The target is a bacterial PilZ domain-containing protein, from a family known for sensing the messenger cyclic di-GMP.

Target sequence: MDIETRLHPRILVNWYAFIKTFQGSITGKTKDISVDGACIFSPMEPELGQNFTIILKPPGAKSIPVIAKLVWSDNLDIDDKAVFGMGIRFMAISPENRQYIASLVEKERSDQPS

Starting binder, an 85-residue minibinder: NEEEEEDEEEEEELLFEVKGDYNNYERTRYKLKRPVTKKEKKRLFKALARIKKKAKRIKKKKPNSDIVDFTLYLVDKLADLLKKQ

Co-folded model of the target and the binder:
């Protein structure tokens, strides 16, 4: 059980995440996502303002732009490779894109016993 | 090509502008814990109207732009929040 308070279930997805910084775009990857947030791995620490834009790109689907806020970050070592981990919260996301994510979460849970 | 890059730059500039307006609104409401003033509201509506006009012009050229769609969504959402304040 995750001790951190998360109000919405998360699914493990490996989407490209284009993090828009003051100096340009950094390409990262999601580890997981929910309707209100994501965990993202970045190859480097981005220079971010209070709120920033991330464009999420699920494979074979429309891009999902969001306004996000950084909740936590840490330098990680994954498979002997240094990465920058970020927990982000969506401060704004369109209703259509939020519903798309919700549908993916529901689909992953749809095989639960009745 | 250079024309598509200029259009993409304009799209991102508009999103950046409305993000800034959203940040200012959030700071006022959440950090300063007050409603925006009548003067601030008037300035924001003017800015949103300008952004919306430009975004709609781009949408005619690029009807499937996710960035333009999101910009228009943010404009409408912030305008609604200001009206309901």
């Amino acid at each position: 059980m995750d001790i951190e308070t998360r109000l919405h279930p998360r699914i493990l997805v490996n989407w490209y995440a284009f993090i828009k910084t003051f100096q340009g775009s950094i390409t990262g990857k999601t580890k997981d996502i929910s309707v209100d947030g994501a965990c993202i791995f970045s190859p480097m620490e981005p220079e971010l303002g209070q709120n920033f834009t991330i464009i999420l790109k699920p494979p074979g689907a429309k891009s999902i732009p969001v306004i996000a806020k950084l909740v936590w970050s840490d330098n990680l070592d994954i498979d002997d490779k240094a990465v920058f981990g970020m927990g982000i919260r969506f401060m704004a996301i369109s209703p259509e894109n939020r519903q798309y994510i919700a549908s993916l979460v529901e689909k992953e849970r749809s095989d639960q016993p009745s | 090509n250079e024309e598509e890059e200029e259009d993409e730059e304009e799209e991102e500039e508009l999103l950046f502008e409305v993000k800034g307006d959203y940040n200012n609104y959030e700071r006022t409401r959440y950090k300063l814990k007050r409603p925006v003033t009548k003067k601030e509201k008037k300035r924001l509506f003017k800015a949103l109207a300008r952004i919306k006009k430009k975004a709609k012009r781009i949408k005619k050229k690029k009807p499937n732009s996710d960035i333009v769609d999101f910009t228009l969504y943010l404009v409408d959402k912030l305008a609604d929040l200001l009206k309901k304040q």

The site is largely a surface of strands and loops, with nonpolar target residues such as Ile55, Pro65 and Ile67 alongside polar ones such as Lys20 and Asn51. The binder faces it with helices 1 and 3.

Nothing here is measured: all structures and binding effects are computational predictions. Each variant is compared with the template, the best design so far. Residues are the binder's unless marked as the target's.

## Variant 1

What do V18I, K31L and D66S do to the starting design?

Result: The variant is far superior by the score and becomes the template. In helix 3, Ser66 gives up the aspartate's salt bridge to target Lys62 but keeps a hydrogen bond to the target's Ser63 backbone. Positions 18 and 31 make no steady target contact. Leu15 now packs against target Thr53 and Ile55, and Tyr22 against target Ile67, so helix 1 may sit better, though no single substitution can be credited.

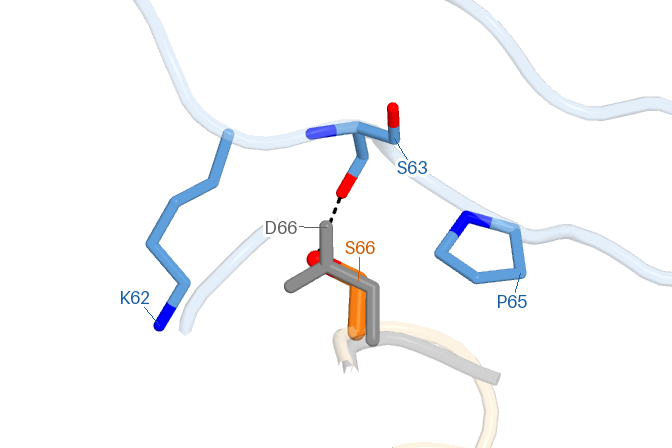
D66S beside target Lys62, Ser63 and Pro65, with the old side chain gray, the new one orange and target residues blue. Each close-up shows one of several predicted models, with close polar atoms joined by dashes; the text follows the consensus of the predictions, so the two can differ.

## Variant 2

How does helix 1 take L15K, Y22Q and E26N?

Result: They are predicted to be very harmful, and no reliable binding mode emerges. Leu15 and Tyr22 cover nonpolar target surface, including Ile55, Ile67 and Met91, which lysine and glutamine probably suit poorly.

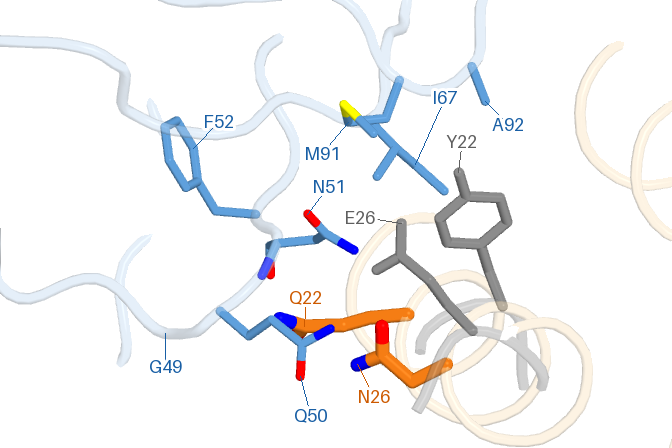
Y22Q and E26N laid onto the template's pose, near target Asn51, Ile67 and Met91.

## Variant 3

What about L15I, E26M and S66H?

Result: This variant is far inferior by the score, with its placement uncertain. Methionine cannot reproduce Glu26's hydrogen bonds to target Gln50 and Asn51, and histidine may crowd the target loop beside Ser66.

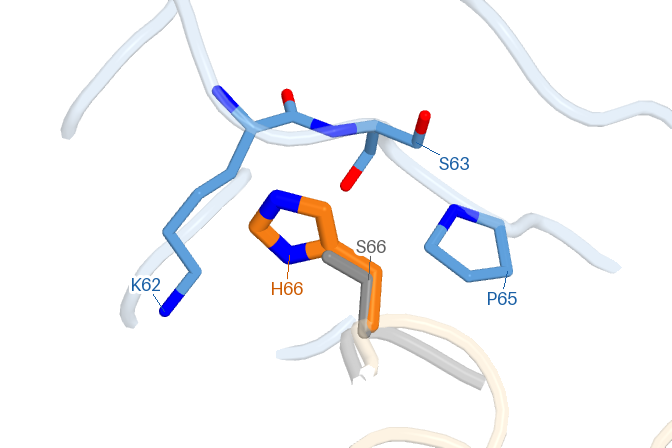
S66H laid onto the template's pose, near target Lys62, Ser63 and Pro65.

## Variant 4

What follows from F16H, K46T and L74V?

Result: The set is predicted to be helpful and is carried forward. Only position 74 steadily touches the target, where valine packs against its Ile67 as leucine did. Glu26 gains a salt bridge to target Lys69, and Tyr73 takes over from Phe70 on target Ile93. The smaller valine may let the helices settle, but its effect is not isolated.

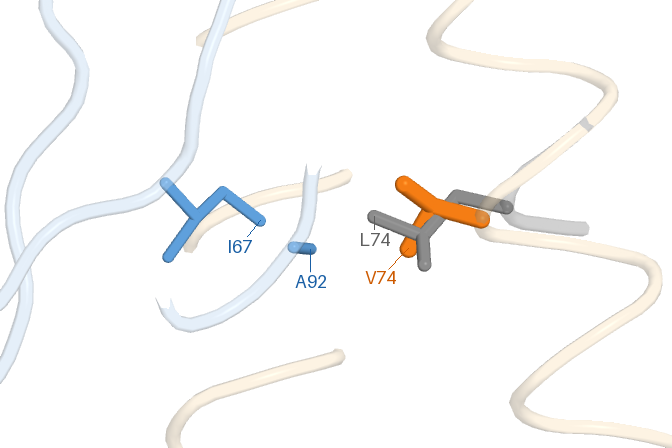
L74V beside target Ile67 and Ala92.

## Variant 5

Where do E12L, K19Y and F70I lead?

Result: By the score the variant is far inferior, and it finds no dependable pose. Leucine cannot pair with target Lys20 as Glu12 does, and tyrosine adds bulk by target Phe52. Isoleucine may be too small to replace Phe70 across target Pro65, Val66, Ile67 and Ala92.

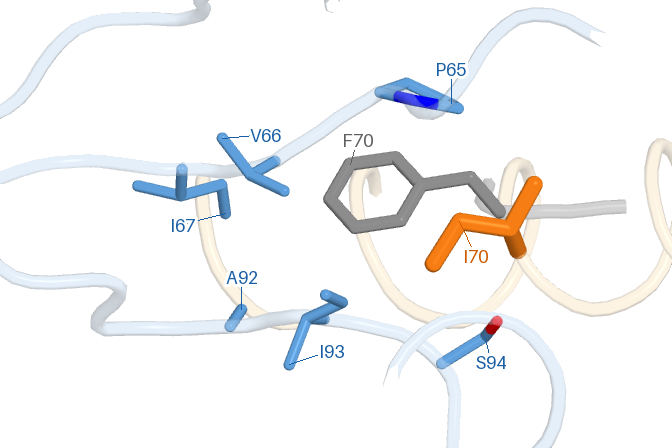
F70I with target Pro65, Val66, Ile67 and Ala92.

## Variant 6

How do K19M, Y22E and R27W fare?

Result: They are predicted to be strongly harmful. The binder shifts, Glu22 loses the tyrosine's contacts with target Asn51, Ile67 and Met91, and Asn23 lets go of target Asn51. Met19 still packs, while Trp27 finds no steady partner. Replacing a packed ring with a charge is a plausible cause.

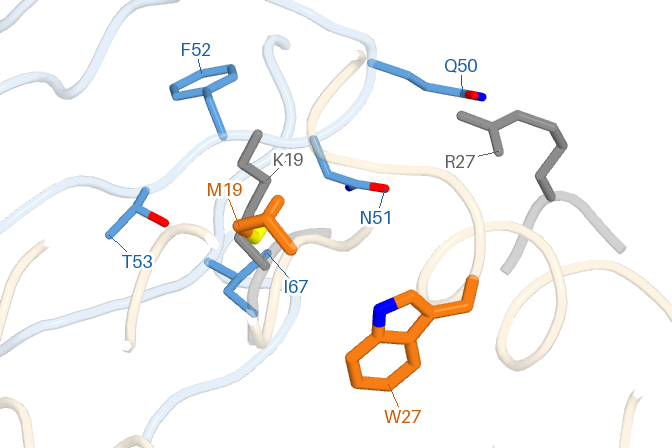
K19M and R27W near target Gln50, Asn51 and Ile67.

## Variant 7

And E12A, Y22F and F70I?

Result: A large loss by the score leaves this variant inferior, without a trustworthy pose. It removes Glu12's charge and the hydroxyl of Tyr22, a residue that hydrogen-bonds to the target's Met91 backbone. It also shares F70I with variant 5, which casts suspicion on losing that ring.

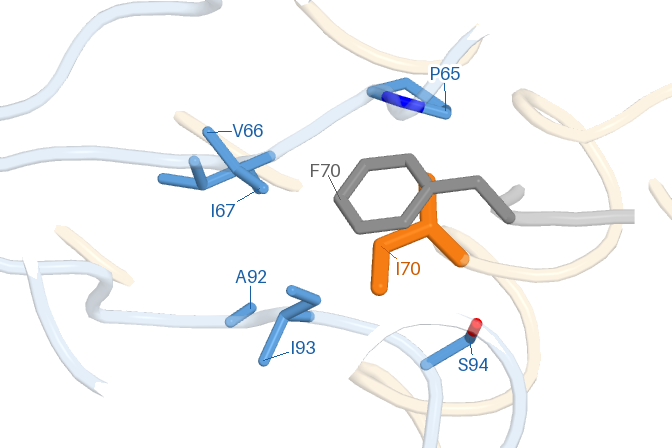
F70I against target Pro65, Ile67 and Ala92.

## Variant 8

What happens with three rings, L15F, N23Y and R27H?

Result: The combination is predicted to be very harmful. Phe15 extends to target Pro65, but Tyr23 merely packs where asparagine hydrogen-bonded to target Asn51. Glu26 loses its links to target Gln50 and Lys69, and Val74 leaves target Ile67. The added bulk apparently does not repay these losses.

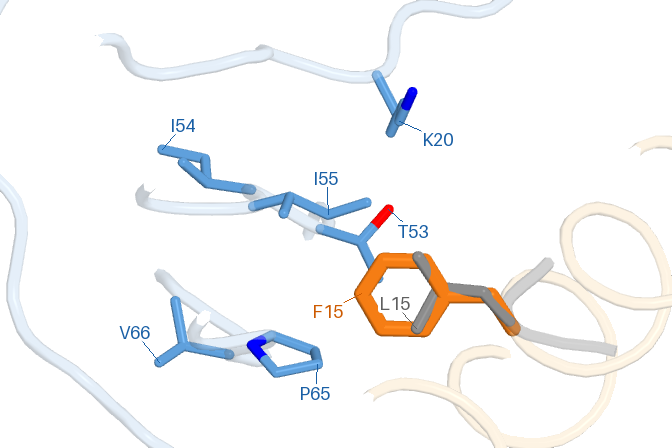
L15F beside target Thr53, Ile55 and Pro65.

## Variant 9

What comes of changing charged residues with E9K, E12D and E17R?

Result: These substitutions are predicted to be harmless, about level with the template, which stays. Positions 9 and 17 have no steady target contact. The shorter Asp12 only grazes target Lys20, suggesting that this salt bridge is dispensable.

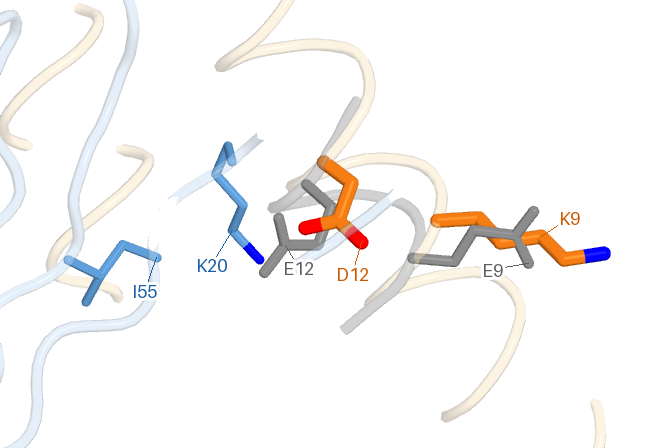
E12D and E9K with target Lys20 and Ile55.

## Variant 10

What do E26K, R27Y and S66N bring?

Result: The variant is far inferior by the score and cannot be placed with confidence. Lys26 puts a positive charge where glutamate paired with target Lys69, so repulsion is plausible. Asn66 also needs more room than serine beside target Ser63.

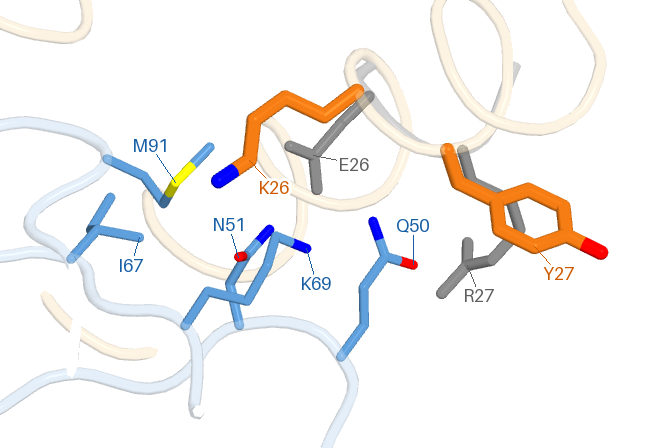
E26K and R27Y laid onto the template's pose, near target Gln50, Asn51 and Lys69.

## Variant 11

What if side chains shrink, through L15A, K19G, N64S and I67G?

Result: The predicted effect is severely harmful. Positions 15 and 67 both leave target Ile55, position 19 loses target Phe52, and the binder shifts, breaking hydrogen bonds from Tyr22 and Asn23. Lost packing is the likely cause, and glycine also tends to destabilize helices.

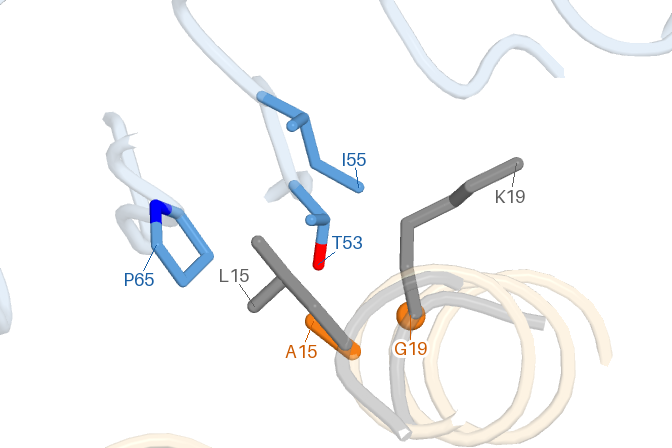
L15A and K19G near target Thr53, Ile55 and Pro65, with the old binder laid onto the new pose.

## Variant 12

How do K19M, N23Y, E26Q and Y73I compare?

Result: The variant is about even by the score, and the template is kept. The binder repositions: Met19 replaces Leu15 on target Thr53 and Ile55, Tyr23 reaches target Lys20 and Phe22, and Gln26 bonds to the backbone of target Gln50 and Asn51. These contacts may offset Ile73's weak packing and Glu12's lost salt bridge.

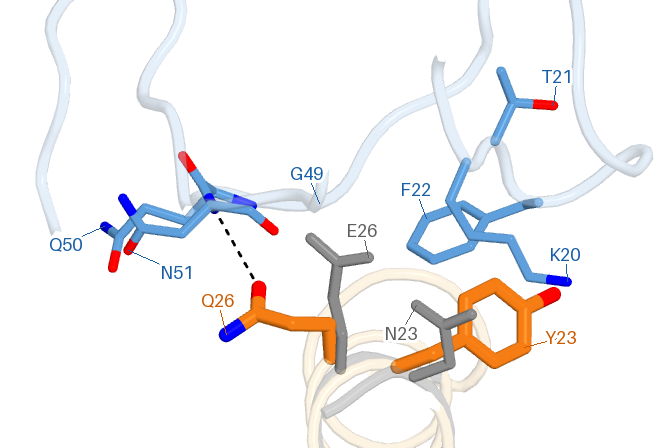
E26Q and N23Y near target Phe22, Gln50 and Asn51, with the old binder laid onto the new pose.

## Variant 13

What is the effect of E12N, E26D and F70W?

Result: It is predicted to be very harmful. The pose moves, and none of the three new residues holds a steady target contact. Tryptophan may be too large for Phe70's place, and aspartate may fit target Gln50 and Asn51 poorly.

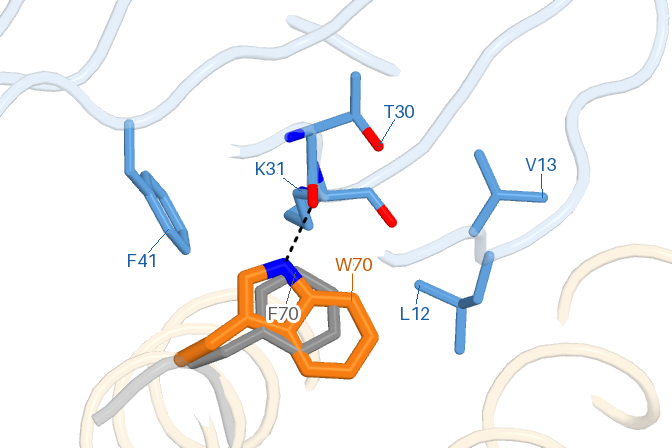
F70W with target Leu12, Val13 and Phe41, the old binder laid onto the new pose.

## Variant 14

How about E12D, F70M and Y73F?

Result: The score places this variant far below the template. Met70 misses target Ala92 and Val74 loses target Ile67, while Phe73 keeps the tyrosine's contacts. Since E12D is tolerated in variant 9, F70M is the likeliest cause, though Tyr73's hydroxyl could also matter.

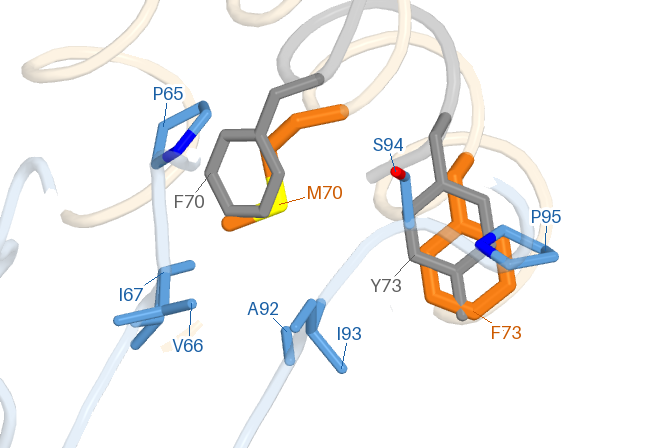
F70M and Y73F along target Pro65, Ile67, Ala92 and Pro95.

## Variant 15

What do Y22D, R27Q and Y73W change?

Result: They are predicted to be highly harmful. Trp73 adds contact with target Ala92, but Asp22 loses the ring's packing, and Asn23 and Glu26 each drop a hydrogen bond. As in variant 6, an acid seems ill suited to lying over target Ile67 and Met91.

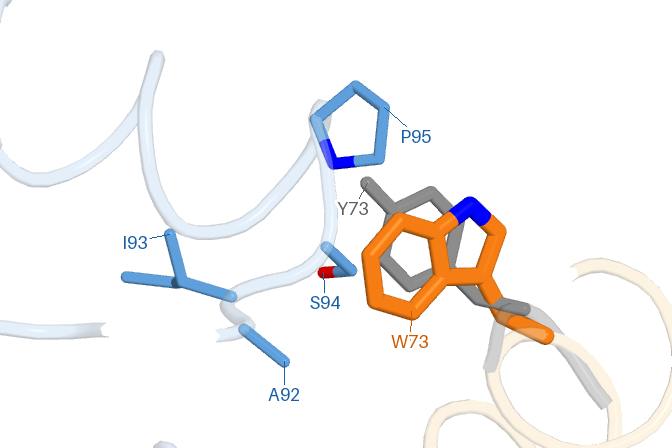
Y73W beside target Ala92, Ile93, Ser94 and Pro95.

## Variant 16

Where do K19I, Y22F, E26T and Y30E leave the design?

Result: The variant is superior by the score and becomes the template. Ile19 brings a nonpolar side chain to target Asn51, Phe52 and Ile67. Phe22 keeps the tyrosine's packing without its hydrogen bond, suggesting the ring is what counts. Thr26 still bonds to target Gln50 and Asn51, while Glu30, a helical turn along, takes over the salt bridge to target Lys69. The gain belongs to the four together.

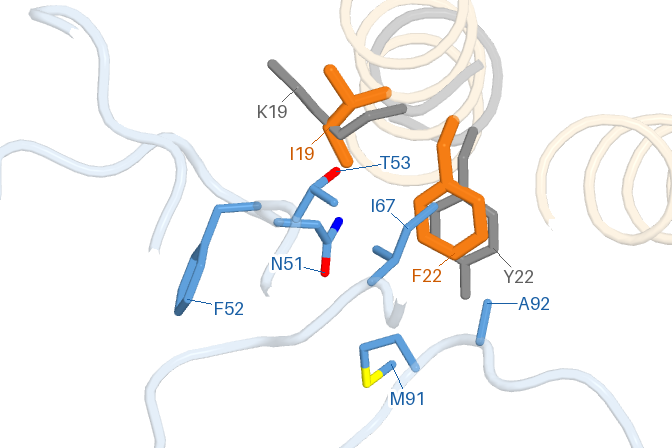
Y22F and K19I against target Asn51, Phe52, Ile67 and Met91.

## Variant 17

What results from I19V, R27T, N64D and I67V?

Result: They are predicted to be harmless but bring no gain, so the template stands. Val19 still packs on target Phe52 and Ile67, Thr27 bonds to target Gln50, and Asp64 remains peripheral. Val67 only brushes target Ile55, so modest trimming seems tolerable.

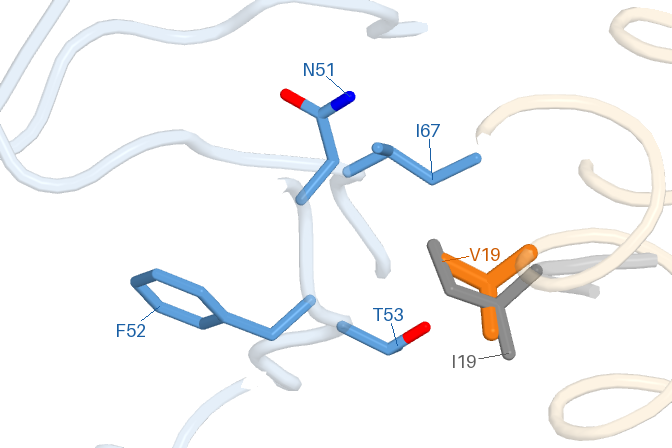
I19V near target Asn51, Phe52 and Ile67.

## Variant 18

What becomes of the interface with L15V, E30M, F70H and Y73R?

Result: The variant is far inferior by the score, with no reliable pose. Position 15 shrinks and position 30 loses the charge that pairs with target Lys69. Polar residues replace both rings of helix 3, probably a poor match for target Pro65, Ala92 and Pro95.

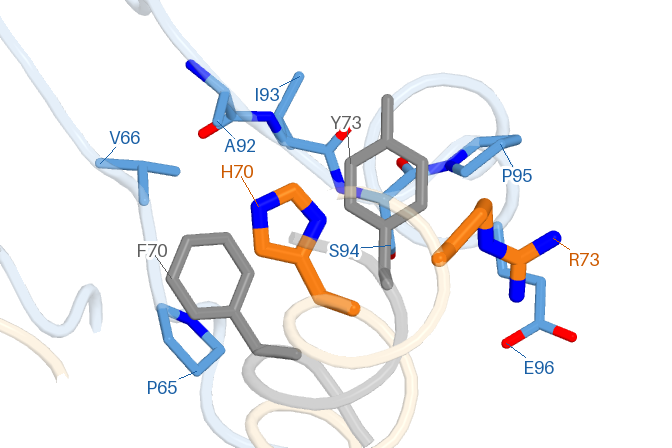
F70H and Y73R laid onto the template's pose, near target Pro65, Ala92 and Pro95.

## Variant 19

How do I19V, R43S, K56E and D80N perform?

Result: The score is about unchanged, and the template is retained. Val19 again loses target Asn51 but keeps its nonpolar partners. The other positions, in helices 2 and 3, make no steady target contact.

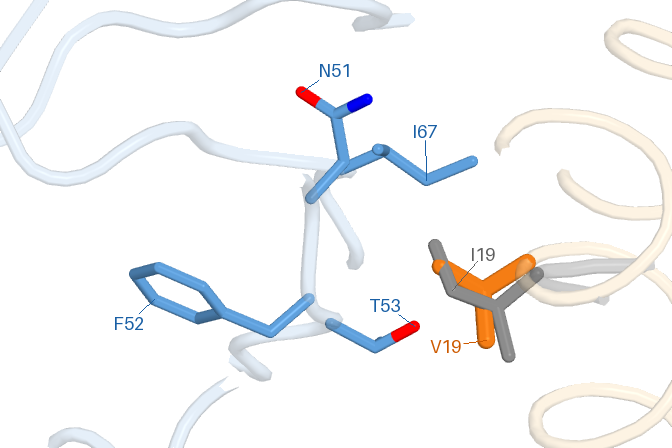
I19V beside target Phe52, Thr53 and Ile67.

## What this target wants

The best design is variant 16, which also carries the substitutions of variants 1 and 4. It is far superior to the start by the score, with a confidently predicted interface.

Final sequence: NEEEEEDEEEEEELLHEIIGDFNNYTRTRELLKRPVTKKEKKRLFTALARIKKKAKRIKKKKPNSSIVDFTLYVVDKLADLLKKQ

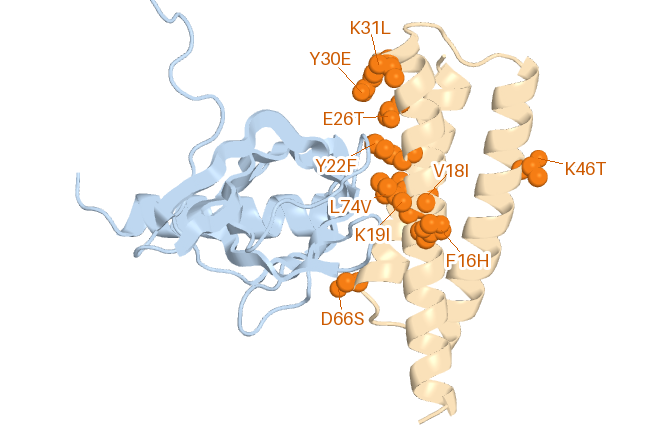
The final complex, with the target pale blue, the binder pale orange and side chains that differ from the start as orange spheres.

Because substitutions come in groups, each preference is an inference. The predictions favor a nonpolar core around target Ile67: an aromatic ring at 22, isoleucine or valine at 19, valine at 74 and phenylalanine at 70. Leu15 and the binder's Ile67 cover target Ile55, and Tyr73 lies along target Ile93 to Pro95. Every variant replacing Leu15 or Phe70 is far inferior by the score.

At the rim, the predictions favor a small serine at 66, hydrogen-bonding residues such as Asn23 and Thr26 facing target Asn51, and an acid within reach of target Lys69. The salt bridge to target Lys20 appears optional. They disfavor charged or strongly polar replacements for the rings at 22 and 70, a positive charge at 26, added bulk at 66, and glycine where the helices pack against the target.